The target is a DUF5615 domain-containing protein from Ferrimicrobium.

Target sequence: MQFVVDAQLPPALARWITCQGYDALHLIDLGMLGAKDQEIWALGRHEGSIIVSKDSDFAALSLSDNQGPPVLWLRLANCRTPELIRILTPLWPLAIDRLTDGEKLVELRG

Starting antibody Fv, with heavy (HC) and light (LC) chains each numbered sequentially: VH: EVQLQQSGPELVKPGASVKISCKASGYDDDFYSFNWVKQSHGKNLEWIGLIIPLNDFIRYNQKFKGKATLTVDKSSRTAYMELLSLTSEDSAVYYCARSRMLRTYMDVWGAGTTVTVSS VL: DIQMTQTTSSLSASLGDRVTISCRASQDIMNRAHWYQQKPDGTVNLLIFYASRLHSGVPSRFSGSGSGTDYSLTISNLEQEDIATYFCQQHLGQRSTFGGGTKLEIK

Predicted complex (target, then binder):
Amino acid sequence: MQFVVDAQLPPALARWITCQGYDALHLIDLGMLGAKDQEIWALGRHEGSIIVSKDSDFAALSLSDNQGPPVLWLRLANCRTPELIRILTPLWPLAIDRLTDGEKLVELRG
Amino acid sequence: EVQLQQSGPELVKPGASVKISCKASGYDDDFYSFNWVKQSHGKNLEWIGLIIPLNDFIRYNQKFKGKATLTVDKSSRTAYMELLSLTSEDSAVYYCARSRMLRTYMDVWGAGTTVTVSS
Amino acid sequence: DIQMTQTTSSLSASLGDRVTISCRASQDIMNRAHWYQQKPDGTVNLLIFYASRLHSGVPSRFSGSGSGTDYSLTISNLEQEDIATYFCQQHLGQRSTFGGGTKLEIK
């Protein structure tokens, strides 16, 4: 299971996901901070990667394209990285279970 | 089948520069990177850096900044590495290797290009 | 930078033997260890990625194991074609580093 973390989320989230035992890269690691959503979508699809984003645009793409990559949609209040990770830590096992079960859009609310 | 064809051996004088190439064939998408790796005789492999043809993004090993310059011609799927101000320490076999953009392992390697710096 | 150490620089073994090549990282690399075979003619092939995953087309006598800082490559039932130098690699974060290599020779 592999993740690509969208530009609006902190790079440290990708490292935290790696600490949880999964592959994760942030778009900064690919020179893609200015990439269009469709470019990120194509990357996720071709590489079999889960897109992690706060942006509803990937949720909308998931609903319109059933052949696209899975999306982990973080519907969390704006917060600093330590708070983001603290909120995600108890939710992470549930997110993993739903993604493992084949859900294409997994929405997390704080 | 993805293949990487590297340019032939180079014999160069100290102080000169050299540009070597790596042509990719068998690709069906643009979601890959070219890596460059140096191997000195009897020494470890050293990662020089990578270039992503999709957006020309380059990441260098800090040790090789100023020594190596990476470029790519996306239309010909050919990566280039230029080595500047050559010394005997630059004599090595230089490999190009490809990774998928989201992977950190190099799944396809070129045959290597021998660069010999001699006076 | 994360250092990768292969303390055994050369190893001699007989055909049919089981050999284990070790690699140690200077910090936890979270199973981001990869193994490569370099044949005497210079050809380099990926064997194992993410510590234990066998690359497509690689014989099942190759296996990888380890976690944290300690990783190993095992070759069971050694064959003549396995004469090569074996390198481990890590890529956690911004930069890739390789171990010093272990040259495998047949007695």
């Amino acid at each position: 299971m592999q993740f690509v973390v969208d530009a609006q989320l902190p790079p440290a989230l990708a490292r935290w996901i790696t600490c949880q035992g999964y592959d994760a890269l942030h778009l900064i690691d690919l020179g893609m901070l200015g990439a269009k959503d469709q470019e990120i979508w194509a990357l996720g699809r071709h590489e079999g990667s889960i897109i992690v984003s706060k942006d509803s645009d990937f949720a909308a793409l998931s609903l319109s394209d059933n052949q696209g990559p899975p999306v982990l949609w973080l519907r969390l209040a704006n917060c600093r990285t330590p708070e983001l990770i603290r909120i995600l830590t108890p939710l992470w096992p549930l997110a993993i279970d739903r993604l493992t079960d084949g859900e294409k859009l997994v929405e997390l609310r704080g | 089948e993805v293949q990487l064809q590297q340019s032939g051996p180079e014999l160069v004088k100290p102080g000169a520069s050299v540009k070597i190439s790596c042509k990719a064939s068998g690709y069906d998408d643009d979601f890959y990177s070219f890596n460059w790796v140096k191997q000195s005789h009897g020494k470890n492999l050293e990662w020089i850096g990578l270039i992503i043809p999709l957006n020309d993004f380059i990441r260098y090993n800090q040790k090789f900044k100023g020594k190596a310059t990476l470029t790519v011609d996306k239309s010909s799927r050919t990566a280039y590495m230029e080595l500047l101000s050559l010394t005997s320490e630059d004599s090595a076999v230089y490999y190009c290797a490809r990774s998928r953009m989201l992977r950190t392992y190099m799944d396809v390697w070129g045959a290597g290009t021998t660069v010999t710096v001699s006076s | 930078d994360i250092q990768m150490t292969q303390t055994t620089s050369s190893l001699s073994a007989s055909l049919g033997d089981r050999v284990t090549i070790s690699c140690r990282a200077s910090q936890d690399i979270m199973n981001r260890a990869h193994w490569y075979q370099q044949k005497p003619d210079g050809t380099v092939n990926l064997l194992i990625f993410y510590a234990s995953r066998l690359h497509s087309g690689v014989p099942s006598r190759f296996s990888g194991s380890g976690s944290g800082t300690d990783y190993s490559l095992t070759i069971s039932n050694l064959e003549q074609e396995d004469i090569a130098t074996y390198f481990c690699q890590q890529h956690l974060g911004q930069r890739s580093t390789f171990g010093g290599g272990t040259k495998l020779e047949i007695k």

All structures and binding effects here are model predictions, and experiments might show something different.

## Candidate 1

HC Arg100 forms a salt bridge with target Glu47, and LC Tyr50 hydrogen-bonds to target Asp23. What does HC R100H + LC Y50A do?

Predicted binding is about the same, so the starting design stays. His100 only grazes Glu47 and Ala50 has no steady contact, suggesting that neither polar interaction is essential.

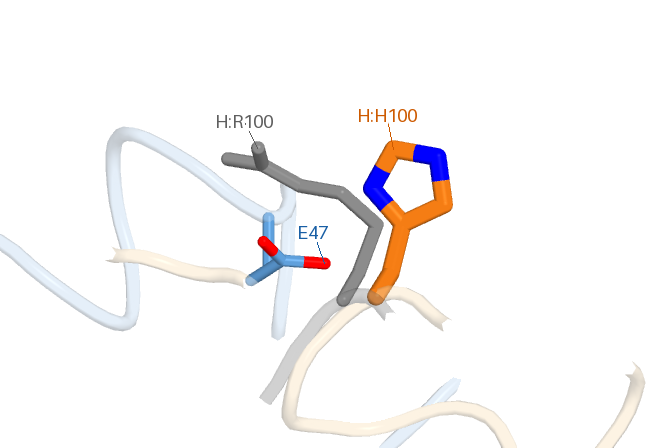
HC R100H beside target Glu47, with the old side chain gray, the new one orange and target residues blue. The close-ups each come from a single predicted structure, whose polar contacts are dashed; the discussion ignores those that don't recur across predictions.

## Candidate 2

HC Met101 lies against target Leu30 and Leu43, and LC Met30 against target Thr18 and Cys19. How does HC M101R + LC M30Q fare?

It is expected to be a far weaker binder, with no reliable docking. A charge pressed against two leucines is a plausible cause, though either substitution could contribute.

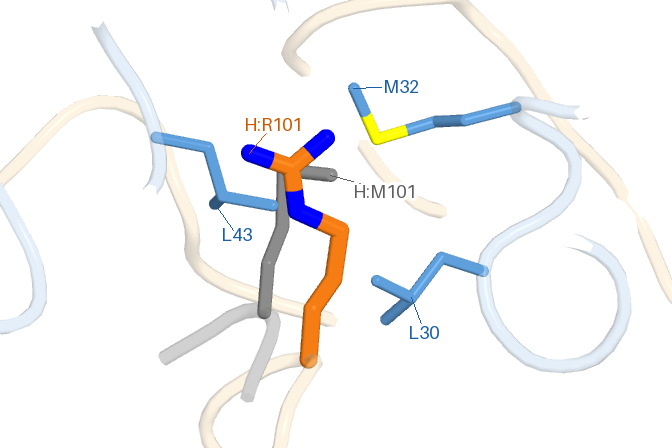
HC M101R with target Leu30, Met32 and Leu43.

## Candidate 3

HC Phe57, in CDR-H2, covers target Asp29, Leu30 and Gly31, while LC Tyr50 meets target Asp23. What follows from HC F57T + LC Y50N?

The modelled interface deteriorates sharply, leaving no dependable pose. Since candidate 1 tolerates losing Tyr50, suspicion falls on threonine, which lacks the ring's broad surface.

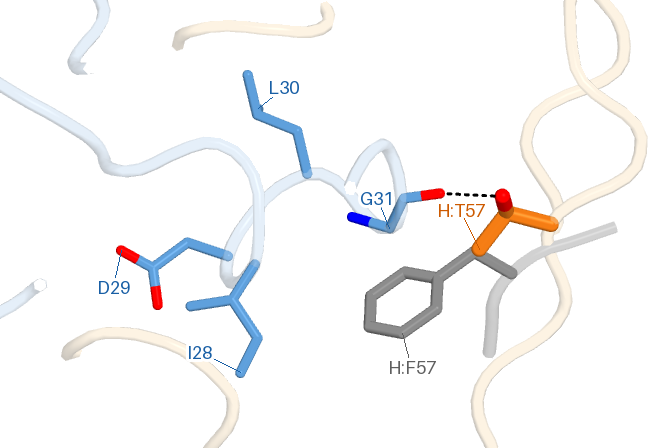
HC F57T with target Asp29, Leu30 and Gly31.

## Candidate 4

HC Phe31 rests on target Ala42, Leu43 and His46, and HC Leu102 nestles among target Gln2, Leu30, Leu43 and Glu47. What happens with HC F31Y + HC L102Y?

Much weaker binding is expected, and no convincing complex forms. Tyrosine may crowd the space that Leu102 fills, but this pair cannot separate the two effects.

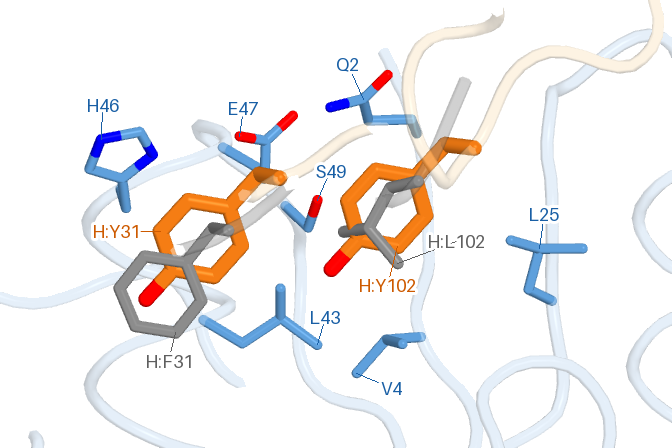
HC L102Y + HC F31Y with target Gln2, Val4, Leu43, His46 and Glu47.

## Candidate 5

In CDR-H3, HC Arg100 pairs with target Glu47, and HC Leu102 touches target Leu30 and Leu43. What is the effect of HC R100Q + HC L102F?

The modelled interface deteriorates severely, and the placement is uncertain. Candidate 1 manages without Arg100, so a bulky ring at HC 102 is the likelier problem.

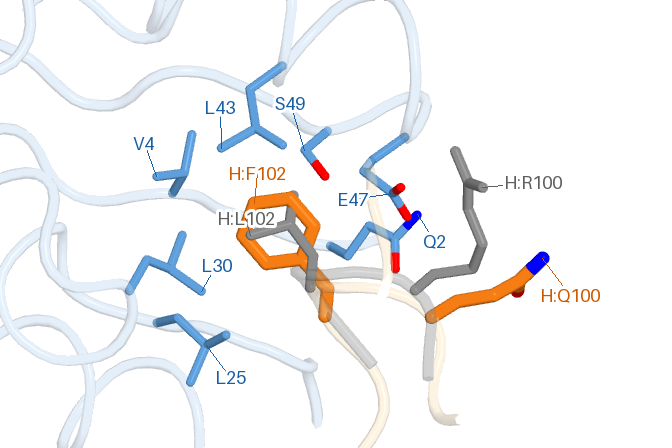
HC L102F + HC R100Q with target Gln2, Leu30, Leu43 and Glu47.

## Candidate 6

HC Arg103 hydrogen-bonds to target Gln2 and forms a salt bridge with target Asp23, while LC Leu92 brushes target Thr18. Where does HC R103A + LC L92S leave binding?

The prediction is essentially unchanged, and the starting design remains. Neither new residue keeps a steady contact, though HC Arg59 gains packing against target Asp29. Arg103's polar links appear dispensable, perhaps because water competes for them.

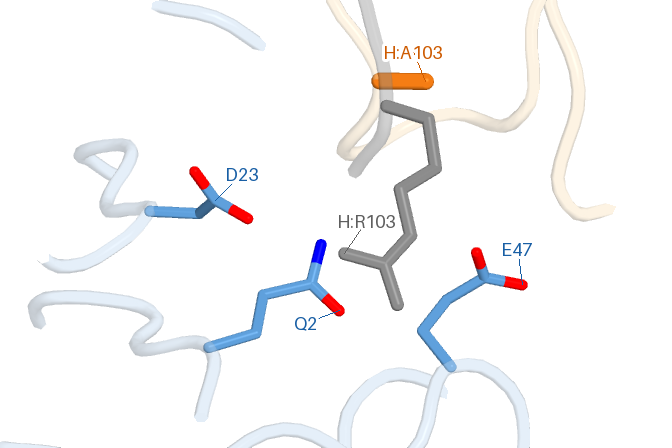
HC R103A with target Gln2, Asp23 and Glu47.

## Candidate 7

HC Phe57 covers target Asp29 to Gly31, and HC Arg59 hydrogen-bonds to that aspartate's backbone. How does HC F57N + HC R59K compare?

This candidate is expected to be a much weaker binder and has no trustworthy pose. Asparagine gives up the aromatic surface, and lysine may not reproduce arginine's bonding geometry.

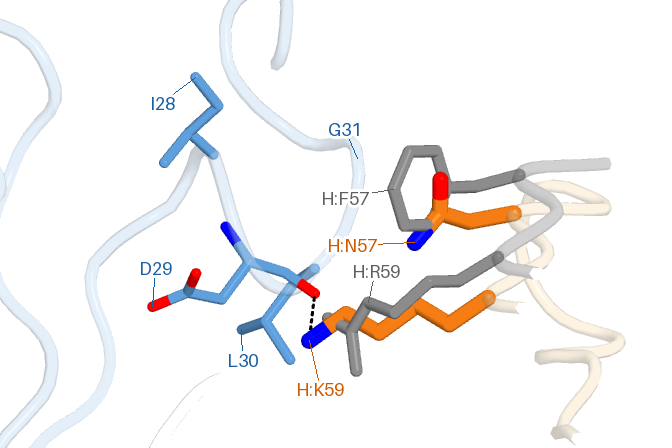
HC F57N + HC R59K with target Asp29, Leu30 and Gly31.

## Candidate 8

HC Phe31 sits on the target helix bearing Leu43 and His46, and LC Gln94 hydrogen-bonds to target Asp29. What comes of HC F31N + LC Q94N?

Predicted binding falls steeply, with no reliable placement. A small amide probably covers the helix poorly, although shortening LC 94 may also matter.

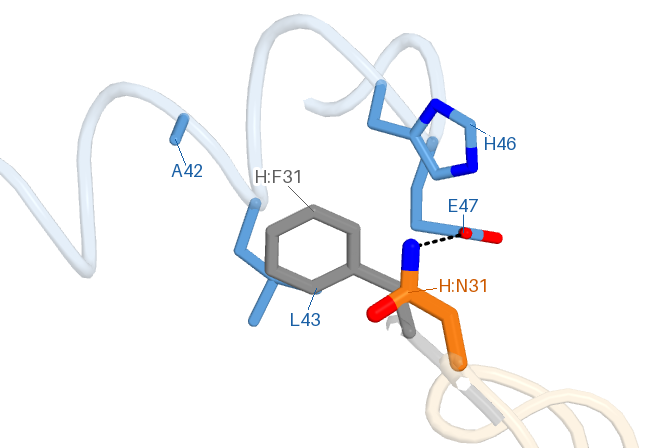
HC F31N with target Ala42, Leu43, His46 and Glu47.

## Candidate 9

HC Phe31 contacts target Ala42, Leu43 and His46. LC Arg32 forms a salt bridge with target Asp23 and hydrogen-bonds to the backbone of target Tyr22. What does HC F31Y + LC R32H do?

The modelled interface improves, making this the best design so far. Tyr31 lies against Leu43, His46 and Glu47, while His32 packs against target Thr18. Better surface fit may outweigh the lost salt bridge, though neither substitution can be credited alone. The result also points to L102Y as the trouble in candidate 4.

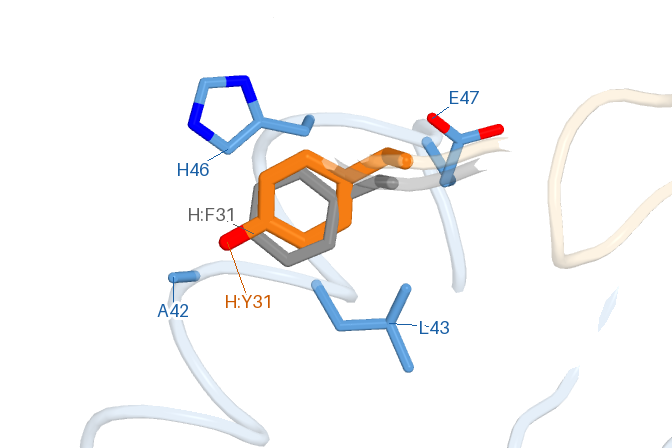
HC F31Y with target Ala42, Leu43, His46 and Glu47.

## Candidate 10

HC Asn55 hydrogen-bonds to the backbone of target Leu30 and Gly31, and HC Arg59 to that of target Asp29. What follows when HC N55G + HC R59A is added to candidate 9?

A far weaker binder is expected. Gly55 merely skims target Glu39, Ala59 has no steady contact, and the antibody shifts. HC Ile52 and HC Phe57 both leave Leu30, with Phe57 moving to target Gly34 and Ala35. The backbone bonds probably help hold CDR-H2 in register.

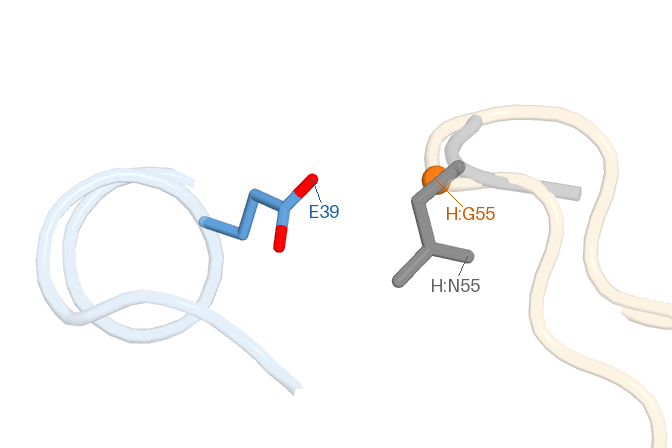
HC N55G near target Glu39, with the old binder laid onto the new pose.

## Candidate 11

In the best design so far, HC Phe57 touches target Leu30 and Gly31, and LC Tyr50 touches target Asp23. How does HC F57E + LC Y50M fare?

The modelled interface deteriorates badly, yielding no credible pose. Glutamate both removes the ring and brings negative charge near target Asp29, making it the likelier cause.

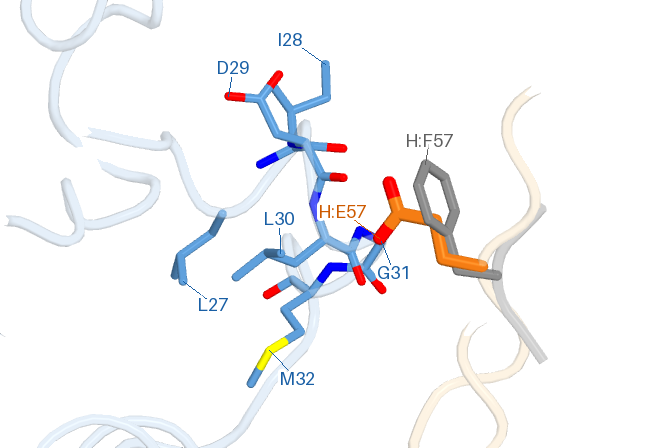
HC F57E with target Asp29, Leu30 and Gly31, the variant laid onto the earlier design's pose.

## Candidate 12

HC Phe57 rests on target Leu30 and Gly31, beside HC Arg59's bond to the target Asp29 backbone. What happens with HC F57S + HC R59K?

It is expected to bind far more weakly and finds no dependable position. As in candidate 7, losing the ring is a plausible reason, but lysine's share is unresolved.

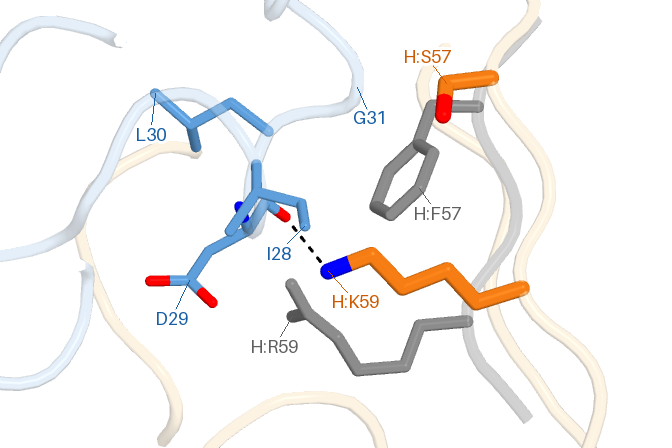
HC R59K + HC F57S with target Asp29, Leu30 and Gly31.

## Candidate 13

LC Met30 contacts target Cys19, while LC Gln94 now only grazes target Asp29. What is the effect of LC M30K + LC Q94L?

This is expected to be a stronger binder, and it replaces candidate 9 as the best design so far. Lys30 keeps the Cys19 contact, and Leu94 packs against target Arg15 and Asp29. Target Gln2 now hydrogen-bonds to the HC Leu102 backbone instead of HC Arg103. Leucine's added packing may explain the gain, but it is not tested alone.

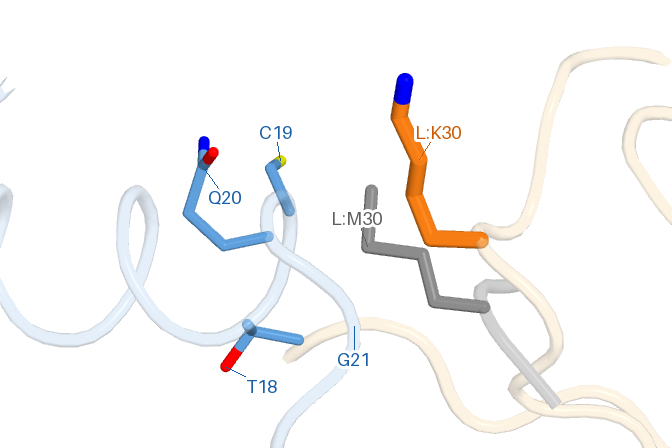
LC M30K with target Thr18, Cys19 and Gly21.

## Candidate 14

HC Leu54 has no steady target contact, whereas HC Phe57 covers target Asp29 to Gly31. How does HC L54F + HC F57H compare with candidate 13?

The modelled interface holds about level, so candidate 13 stays. Phe54 just reaches target Met32 and Glu39. His57 preserves the packing and hydrogen-bonds to the Asp29 backbone, suggesting that a flat ring matters more here than hydrophobicity.

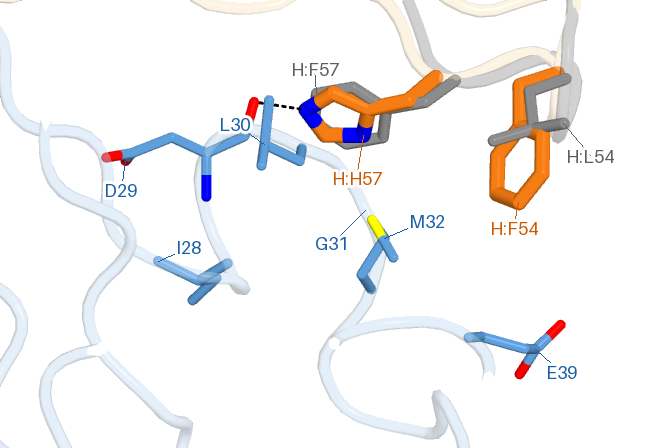
HC F57H + HC L54F with target Asp29, Leu30, Gly31, Met32 and Glu39.

## Candidate 15

LC Lys30 touches target Cys19, and LC Leu94 touches target Arg15 and Asp29. What comes of LC K30E + LC L94K?

A weaker binder is expected. Glu30 gains a salt bridge with Arg15, but Lys94 has no steady contact. HC Arg59 trades its backbone bond to target Asp29 for a salt bridge, and the antibody's own HC Asp29 nears the like-charged target Glu47. The new ion pairs apparently fail to offset lost packing and repulsion.

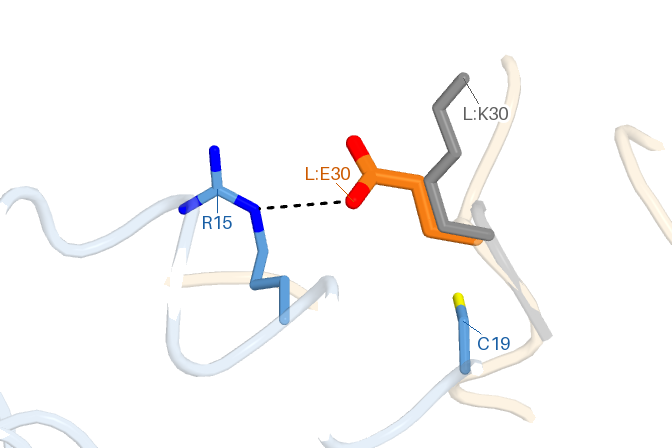
LC K30E with target Arg15 and Cys19, the old binder laid onto the new pose.

## Candidate 16

HC Leu102 sits among target Gln2, Val4, Leu30, Leu43 and Glu47, and HC Arg103 leans on Gln2. What does HC L102D + HC R103Y do?

The modelled interface deteriorates drastically, with no reliable docking. Arg103 is replaceable in candidate 6, so the likelier cause is aspartate's charge in a largely nonpolar pocket beside Glu47.

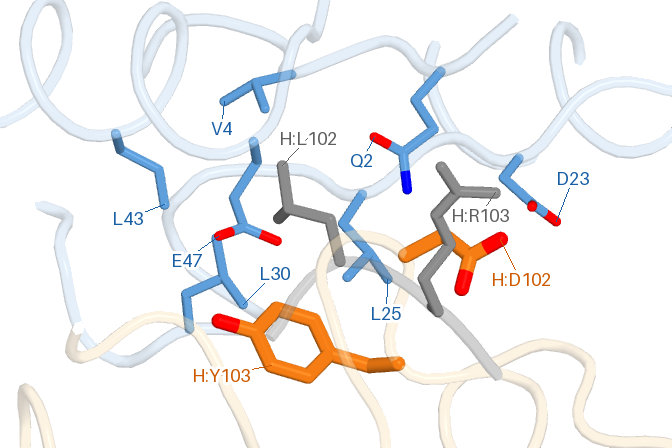
HC L102D + HC R103Y with target Gln2, Val4, Leu30, Leu43 and Glu47, the variant laid onto the earlier design's pose.

## Candidate 17

HC Phe57 covers target Asp29 to Gly31, and LC Leu94 lies against target Arg15 and Asp29. Where does HC F57Y + LC L94R leave binding?

It is expected to be a weaker binder than candidate 13. Tyr57 keeps the ring's contacts, while Arg94 forms a salt bridge with Asp29 but loses leucine's packing. As in candidate 15, positive charge at LC 94 may be a poor trade, perhaps because Arg15 is nearby.

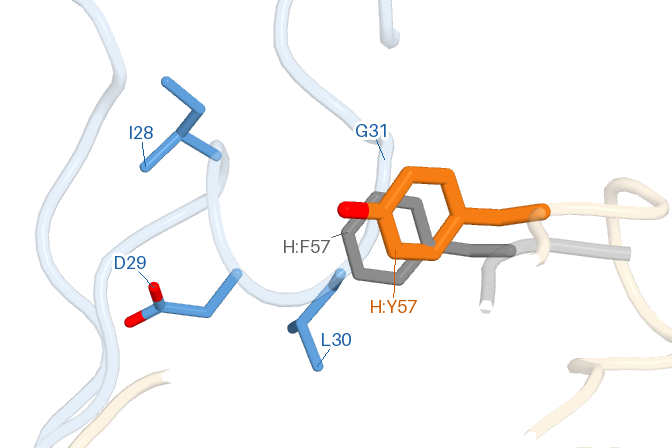
HC F57Y with target Asp29, Leu30 and Gly31.

## The resulting design

Candidate 13 is the best overall, carrying HC F31Y + LC M30K + LC R32H + LC Q94L. It is expected to be a far stronger binder than the start, with moderate confidence in the modelled interface.

Final sequence: VH: EVQLQQSGPELVKPGASVKISCKASGYDDDYYSFNWVKQSHGKNLEWIGLIIPLNDFIRYNQKFKGKATLTVDKSSRTAYMELLSLTSEDSAVYYCARSRMLRTYMDVWGAGTTVTVSS VL: DIQMTQTTSSLSASLGDRVTISCRASQDIKNHAHWYQQKPDGTVNLLIFYASRLHSGVPSRFSGSGSGTDYSLTISNLEQEDIATYFCQQHLGLRSTFGGGTKLEIK

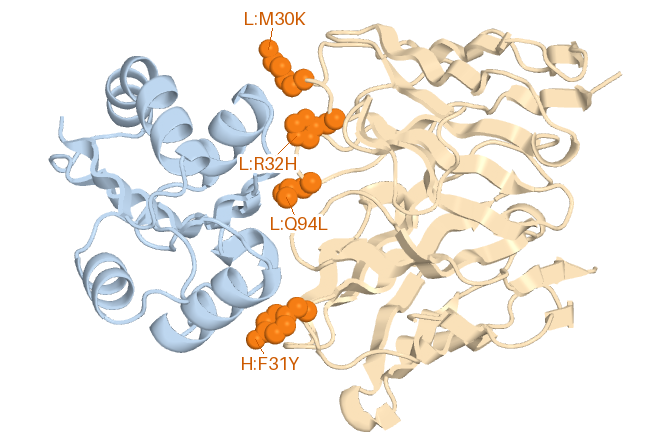
The final complex, with the target pale blue, the binder pale orange and side chains that differ from the start as orange spheres.

Although every substitution is tested in a pair, the predictions favor close packing around target Leu30 and Leu43. That means nonpolar, aliphatic side chains at HC 101 and 102, an aromatic residue at HC 31, and a flat ring such as phenylalanine or histidine at HC 57. They also favor keeping HC Asn55 and HC Arg59 bonded to the target backbone from Asp29 to Gly31. On the light chain, the preferred combination is Lys30 and His32 near target Thr18 and Cys19, with Leu94 against target Arg15 and Asp29.

HC 100, HC 103 and LC 50 appear more forgiving, and extra salt bridges do not ensure better predicted binding. The choices to avoid are charge at HC 101 or 102, rings at HC 102, small polar residues at HC 31 or 57, glutamate at HC 57, and positive charge at LC 94.